A binder for this site must fit a surface where helices meet strands, and where oily side chains lie among polar and charged ones. It has to bury the oily groups while leaving no polar group short of a partner. The target is a RelE/ParE family toxin, or possibly one domain of it, from a type II toxin-antitoxin system of an unclassified Rhizobium.

Target sequence: MTRPLIVHPDAAEELNQLYDYIAEQAGPARAWMYVSAIRSFLNDLCTYPERGSLRGGVVQGLRIIGFRRRLSIAFVARENYVLVLGFFYAGRNIDPTLLTERVRSTTSR

Starting nanobody: EVQLVESGGGLVQAGESLRLSCAASGSISSFNSVGWYRQPPGKQREGVAAIFPLDITLYAESVKGRFAISKANAKNTVYLQMNSLRPEDTAVYYCKVAEFLFPYWGQGTQVTVSS

Predicted complex (target, then binder):
């Protein structure tokens, strides 16, 4: 059973910024390949969303999963979808306050 | 490539309503996300509202209960109903669509709310 993938708009912006960073450093072809691989990884995650480490604390059900050692992806699995809350590249600290704000912006219908 | 054209902006008084429209040059049913962003004067662009599959919606906390996003796939159009407008809602409003990460942006439409 595959749940649809939802990427929070602010997380999508972080991923666009990562694309731009890699494109500047290594060219747009490499950036596209890296981001496309993230896309495939996230689609797999929607099939088996109970991967990654559960993080206790303010965001209930928060999970962190690594991608190719340089990227941490913060997400929650809901009954009907997977919500990606943030991308943290190259050792950037995972910010619980930011993730809490992003979860609160979500409205289910 | 898809082109987006926003309309419906203007000058209104606080407490009034506006409805923004975003017309797309191609089908919007193929995009995973459709949404609205705004850039207040002197500030960075911020997310306002978005629609995802299964009619899952996201709203900024500052607009919850006042704004409603919708789409009409047959018309390739995304709407933002803005009720109970406040002066702090003054901004250029941009439509955005994305399949995954490769967004298409509109040109923006000005909304000005006078007190």
């Amino acid at each position: 059973m595959t749940r649809p993938l939802i990427v929070h708009p602010d997380a999508a912006e972080e991923l666009n910024q990562l694309y731009d960073y890699i494109a500047e450093q290594a060219g747009p072809a490499r950036a596209w390949m890296y981001v496309s691989a993230i896309r495939s990884f996230l689609n797999d995650l929607c099939t088996y969303p109970e991967r990654g480490s559960l993080r206790g604390g303010v965001v209930q059900g928060l999970r962190i999963i690594g991608f190719r050692r340089r990227l941490s992806i913060a997400f929650v699995a809901r009954e009907n979808y997977v919500l990606v809350l943030g991308f943290f590249y190259a050792g950037r600290n995972i910010d619980p306050t930011l993730l809490t704000e992003r979860v609160r912006s979500t409205t289910s219908r | 490539e898809v082109q987006l054209v926003e309309s419906g902006g203007g000058l209104v008084q606080a407490g009034e309503s506006l409805r923004l429209s975003c017309a797309a040059s191609g089908s919007i049913s193929s995009f995973n996300s459709v949404g609205w962003y705004r850039q207040p004067p002197g500030k960075q662009r911020e997310g306002v509202a978005a629609i995802f599959p299964l009619d899952i919606t996201l709203y900024a906390e500052s607009v919850k209960g006042r704004f409603a996003i919708s789409k009409a796939n047959a018309k390739n159009t995304v709407y933002l109903q803005m009720n109970s407008l406040r002066p702090e809602d003054t901004a250029v409003y941009y439509c955005k669509v994305a399949e995954f990460l490769f967004p298409y942006w509109g040109q923006g439409t000005q909304v000005t709310v006078s007190s």

All structures and binding changes here are a computer model's predictions, and none has been measured. Residues are numbered sequentially along each chain, without an antibody numbering scheme. Mutated residues belong to the binder, and the residues they touch belong to the target. Each mutant is compared with the working design, the best so far.

What happens with L54N, L101N and P103T, where L54 in CDR2 packs against P4 and N80, L101 in CDR3 meets helical L15 and V35, and P103 grazes N16? The mutant underperforms in silico and is set aside. It has no reliable pose, but swapping two leucines for polar amides plausibly weakens oily contacts.

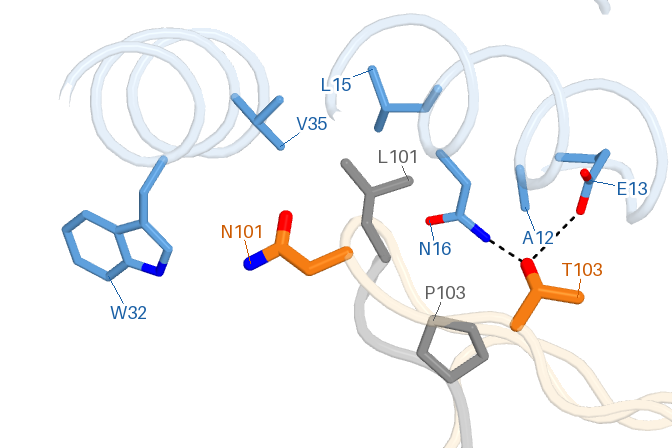
L101N and P103T near target L15, N16 and V35, with old side chains gray, new ones orange and target residues blue. Here and below, any dashes link polar atoms that lie close in one sampled model; the description keeps to bonds found in a majority of the models.

Within CDR2, I56 touches Y81, T57 pairs backbones with T107, and L58 rests on H8, P9, S105 and T106: how do I56L, T57Y and L58N fare? They are expected to help greatly, and all three enter the working design. In a shifted pose, L56 adds I6 and T107, while Y57 keeps the pairing and both packs against and hydrogen-bonds to R109. N58 hydrogen-bonds to H8, S105 and T106, so an amide seems well matched to this polar spot. Binder R45 also gains a salt bridge to target E13. No one mutation can be credited.

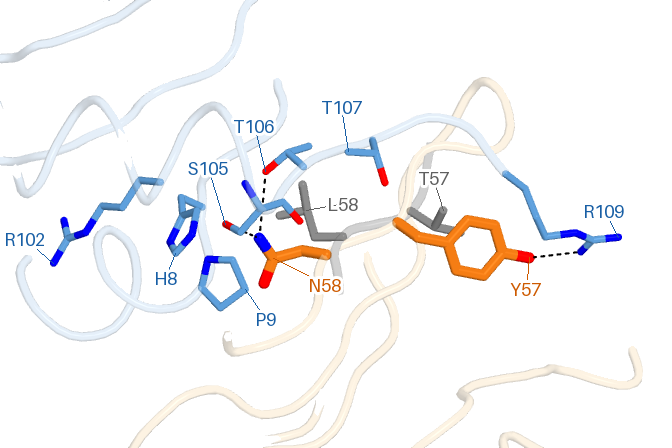
L58N and T57Y beside target H8, S105, T106 and R109.

Consider P53I, Y57D, N58L and L101Y: with P53 on P4 and I6, Y57 on R109, N58 bonded to its polar partners, and L101 now on L5, V7 and R39, what follows? This mutant is far inferior by the score and is dropped. No pose can be trusted, though leucine cannot make N58's side-chain hydrogen bonds, and aspartate lacks a ring to lay against arginine.

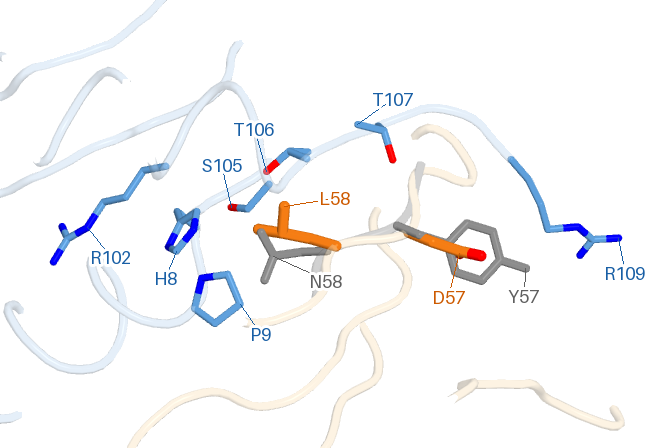
N58L and Y57D, overlaid on the earlier pose, near target H8, S105 and R109.

F52 covers I6, V7 and P9, Y59 pairs backbones with S105, and F100 brushes R39 and N43, so what do F52L, Y59F and F100Q do? They are expected to hurt badly and are discarded. The placement is uncertain, and the old contacts single out no cause.

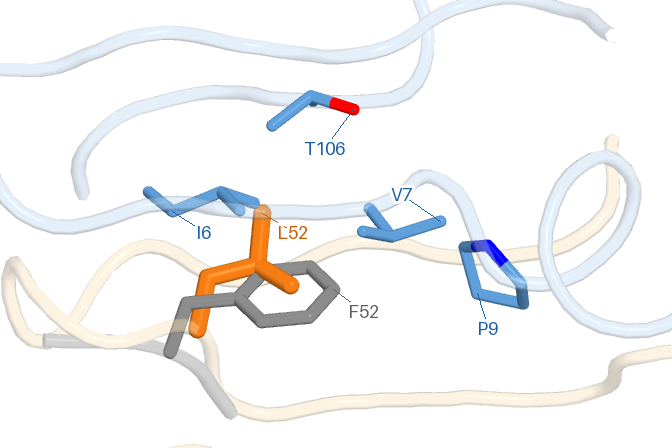
F52L, overlaid on the earlier pose, beside target I6, V7 and P9.

How about D55A, L56I, F100R and F102A, when D55 pairs backbones with R109, L56 contacts I6, Y81 and T107, F100 skims R39 and N43, and F102 lies on W32 and R39? The mutant underperforms heavily in silico, with no dependable pose, and is not kept. Alanine removes an aromatic surface at 102, and R100 may bring like charges together near target R39.

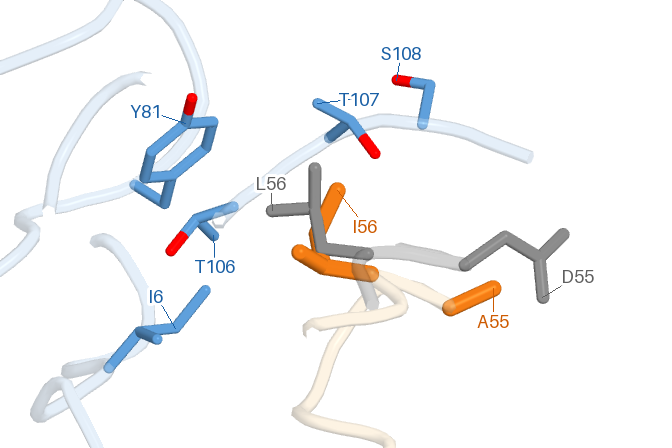
L56I and D55A, overlaid on the earlier pose, near target I6, Y81 and T107.

What comes of P53L, L56I, Y57V and N58A, replacing residues that touch P4 and I6, Y81, R109, and H8 and S105, respectively? A large loss is predicted, and the working design stands. The model finds no convincing arrangement, perhaps because neither valine nor alanine has a side chain that can hydrogen-bond.

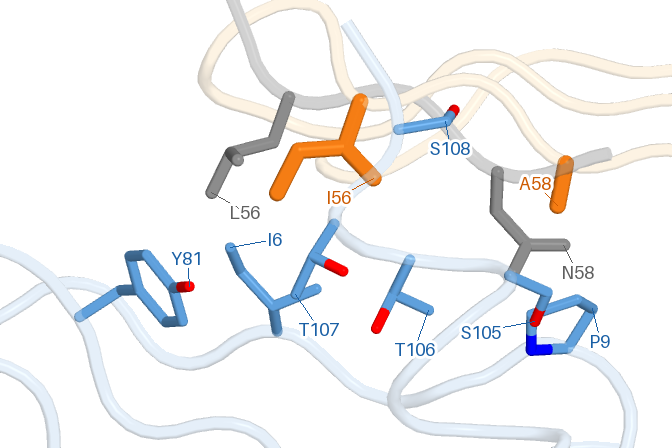
L56I and N58A near target I6, Y81 and S105.

With F52 on I6, V7 and P9, L56 on I6, Y81 and T107, and both D55 and Y57 engaging R109, where do F52M, D55G, L56I and Y57T lead? The result is inferior by the score and is left behind. The pose moves: M52 misses V7, I56 trades T107 for S108, and G55 only grazes R109. T57 still pairs with T107 but does not reach R109. Losing hold of that arginine may matter even with N58 retained.

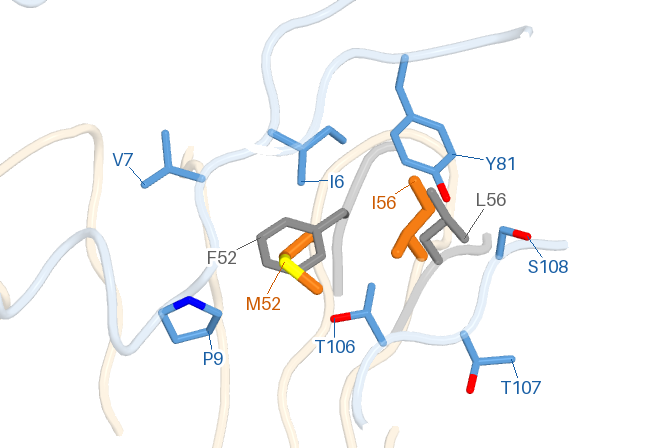
L56I and F52M beside target I6, V7, P9 and Y81.

Suppose F52M, L56I and Y57T come instead with N58L, at the residue bonded to H8, S105 and T106: what then? This too is expected to hurt and is rejected. In a shifted pose, M52 touches I6 and P9, I56 only Y81, and T57 bonds to T107 without reaching R109. L58 packs on H8, P9 and S105, but packing appears to be a poor substitute for hydrogen bonds here.

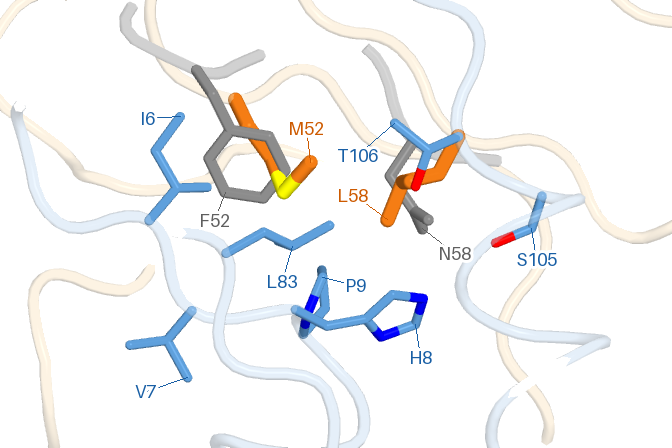
N58L and F52M near target I6, H8, P9 and S105.

What is the effect of N58S, F100Y and L101D, given N58's bonds to H8, S105 and T106, F100's light touch on R39 and N43, and L101's seat on L5, V7 and R39? In silico the mutant underperforms by a wide margin and goes no further. Its pose is unresolved, but serine may be too short to span N58's partners, and aspartate would be costly to bury among oily groups.

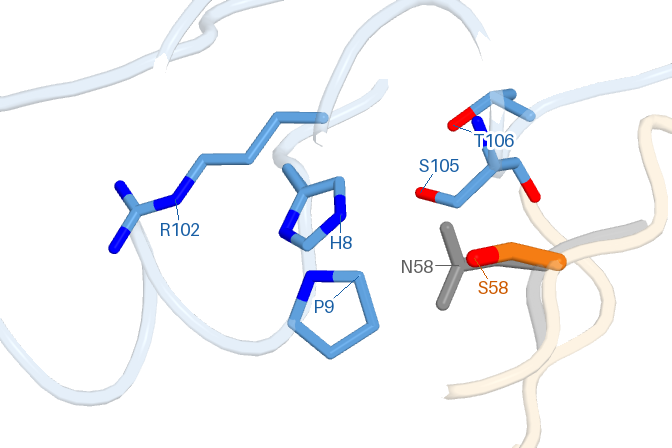
N58S, overlaid on the earlier pose, beside target H8, S105 and T106.

L54 lies on P4, N80 and Y81, L56 shares Y81, and N58 bonds to H8, S105 and T106, so how do L54G, L56I and N58L compare? They are much inferior by the score, and none is adopted. No firm pose emerges. Glycine leaves nothing to pack at 54, which probably compounds the loss of the amide at 58.

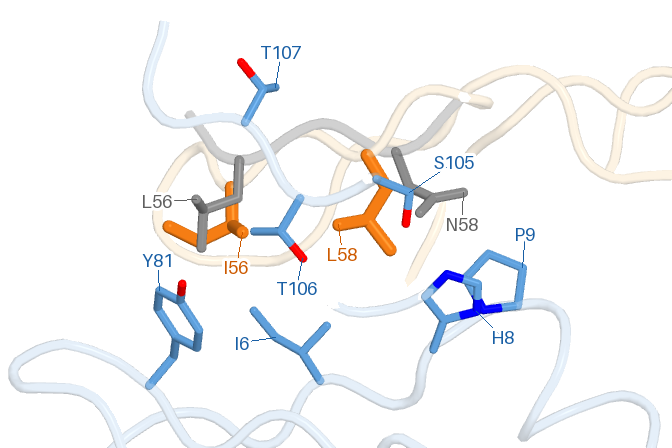
N58L and L56I near target I6, H8, Y81 and S105.

What about D55E and Y57N, both at R109, combined with L101V at L5, V7 and R39 and F102Y at W32 and R39? The set is expected to hurt severely and is dropped. With no credible pose the cause stays open, though three of the four swaps look chemically mild.

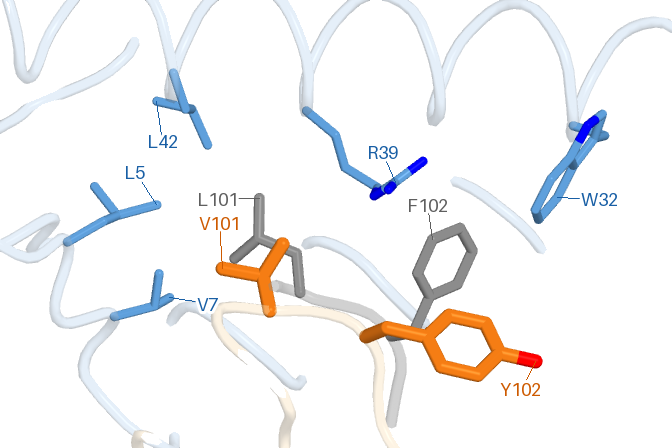
L101V and F102Y, overlaid on the earlier pose, near target L5, V7, W32 and R39.

How does the binder respond to L54D, D55G and F100V, which alter residues touching P4, N80 and Y81, the R109 backbone, and the edges of R39 and N43? It underperforms sharply in silico, so the working design stays. The pose is again doubtful, but a carboxylate seems ill suited to the proline and tyrosine rings facing position 54.

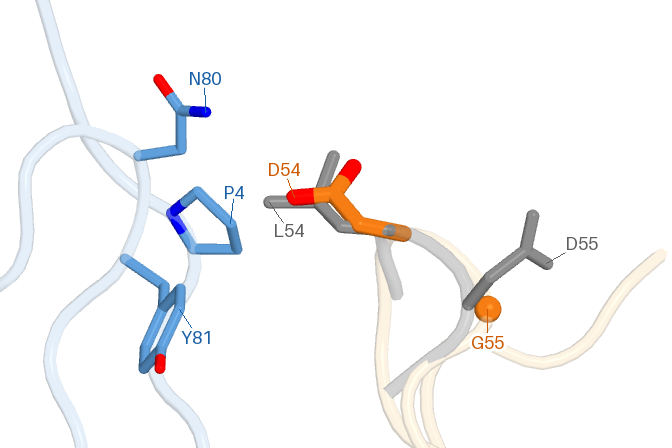
L54D and D55G, overlaid on the earlier pose, beside target P4, N80 and Y81.

F52 sits on I6, V7 and P9, L101 sits on L5, V7 and R39, and P103 has no lasting contact: what do F52M, L101P and P103V bring? The mutant is superior by the score and becomes the working design. The pose shifts, placing M52 on I6, P9 and T106, and P101 on L15, W32 and V35. V103 packs on A12, E13 and N16, with a backbone hydrogen bond to N16. F52M also appeared in losing mutants, so a better CDR3 fit to the helices is a plausible, unproven explanation.

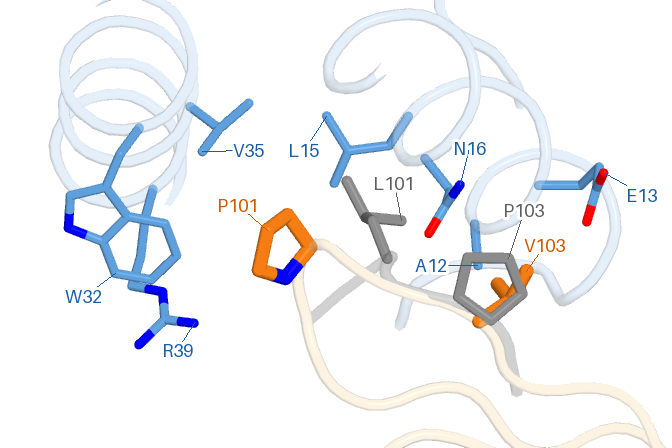
L101P and P103V near target L15, N16, W32 and V35, with the old binder laid onto the new pose.

What results from S29A, N32D, L54V and Y59N, when the two CDR1 residues make no steady contact, L54 touches P4, I6 and Y81, and Y59 pairs backbones with S105? The mutant outperforms in silico, and all four mutations carry forward. V54 and N59 keep the same partners, CDR1 stays clear, and binder M52 loses target T106. These contacts do not explain the gain.

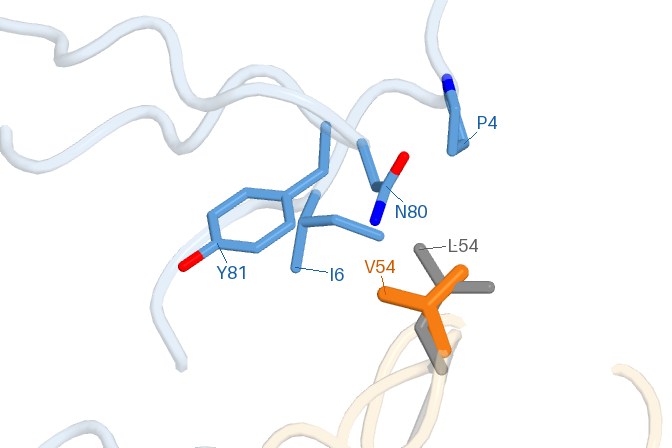
L54V beside target P4, I6 and Y81.

Where D55 pairs with R109, N58 bonds to H8 and S105, and P101 nestles against L15, W32 and V35, how do D55Y, N58I and P101L perform? They are expected to hurt and are not kept. Y55 preserves the pairing, and L101 adds Y19 and a backbone bond to N16. However, I58 merely packs on H8, P9 and T106, and binder A50 and M52 both leave target P9. The CDR2 losses may outweigh the CDR3 gains.

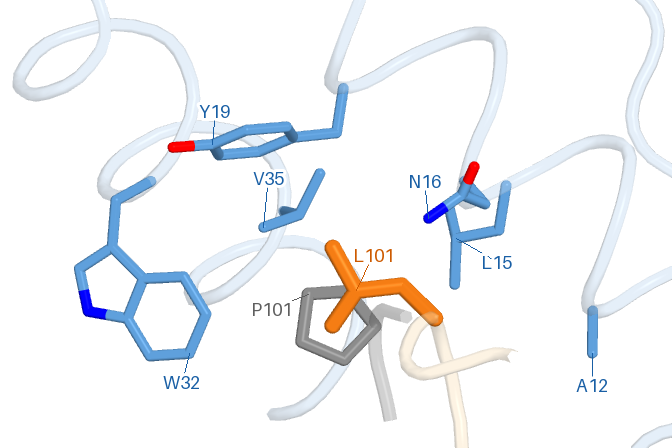
P101L near target L15, Y19, W32 and V35.

With P53 on I6, N59 paired to S105, and P101 on L15, W32 and V35, what is the verdict on P53H, N59R and P101F? By the score the mutant is far inferior, and it is discarded. H53 has no steady contact, R59 keeps the pairing, and F101 gains Y19 and a backbone bond to N16 but loses W32. Binder F102 leaves target Y19, and binder V103 loses its bond to target N16, suggesting that the larger ring displaces its neighbors.

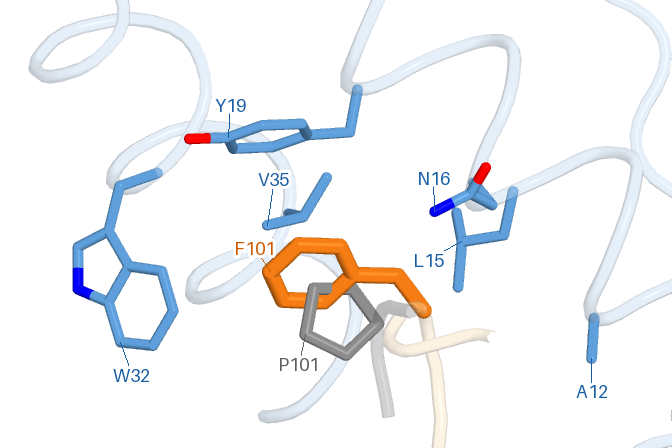
P101F near target L15, N16, Y19 and W32.

The best design overall carries S29A, N32D, F52M, L54V, I56L, T57Y, L58N, Y59N, L101P and P103V. It is far superior to the start by the score, and its predicted interface is a confident one.

Final nanobody: EVQLVESGGGLVQAGESLRLSCAASGSIASFDSVGWYRQPPGKQREGVAAIMPVDLYNNAESVKGRFAISKANAKNTVYLQMNSLRPEDTAVYYCKVAEFPFVYWGQGTQVTVSS

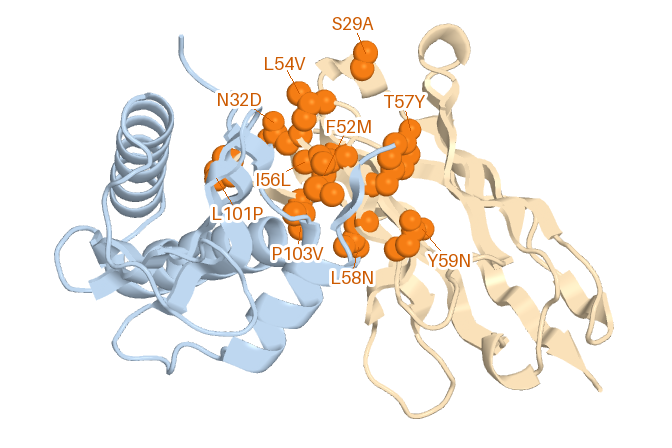
The whole final complex, with the target pale blue, the binder pale orange and side chains that differ from the start as orange spheres.

The predictions favor a CDR2 that runs alongside the target's C-terminal stretch, with binder positions 55, 57 and 59 pairing backbones with R109, T107 and S105. They favor tyrosine at 57 against R109 and asparagine at 58 to hydrogen-bond with H8 and S105. Nonpolar M52, P53, V54 and L56 cover target P4, I6, P9 and Y81. In CDR3, the preferred set is aromatic F100 and F102 with compact P101 and V103, together meeting target A12, L15, N16, Y19, W32, V35 and R39.

The predictions argue against removing the amide at 58 or the ring at 57, putting glycine or polar residues at 54, and placing charge or large rings at 101. Because the mutations always came in groups, these preferences describe combinations more securely than any single position.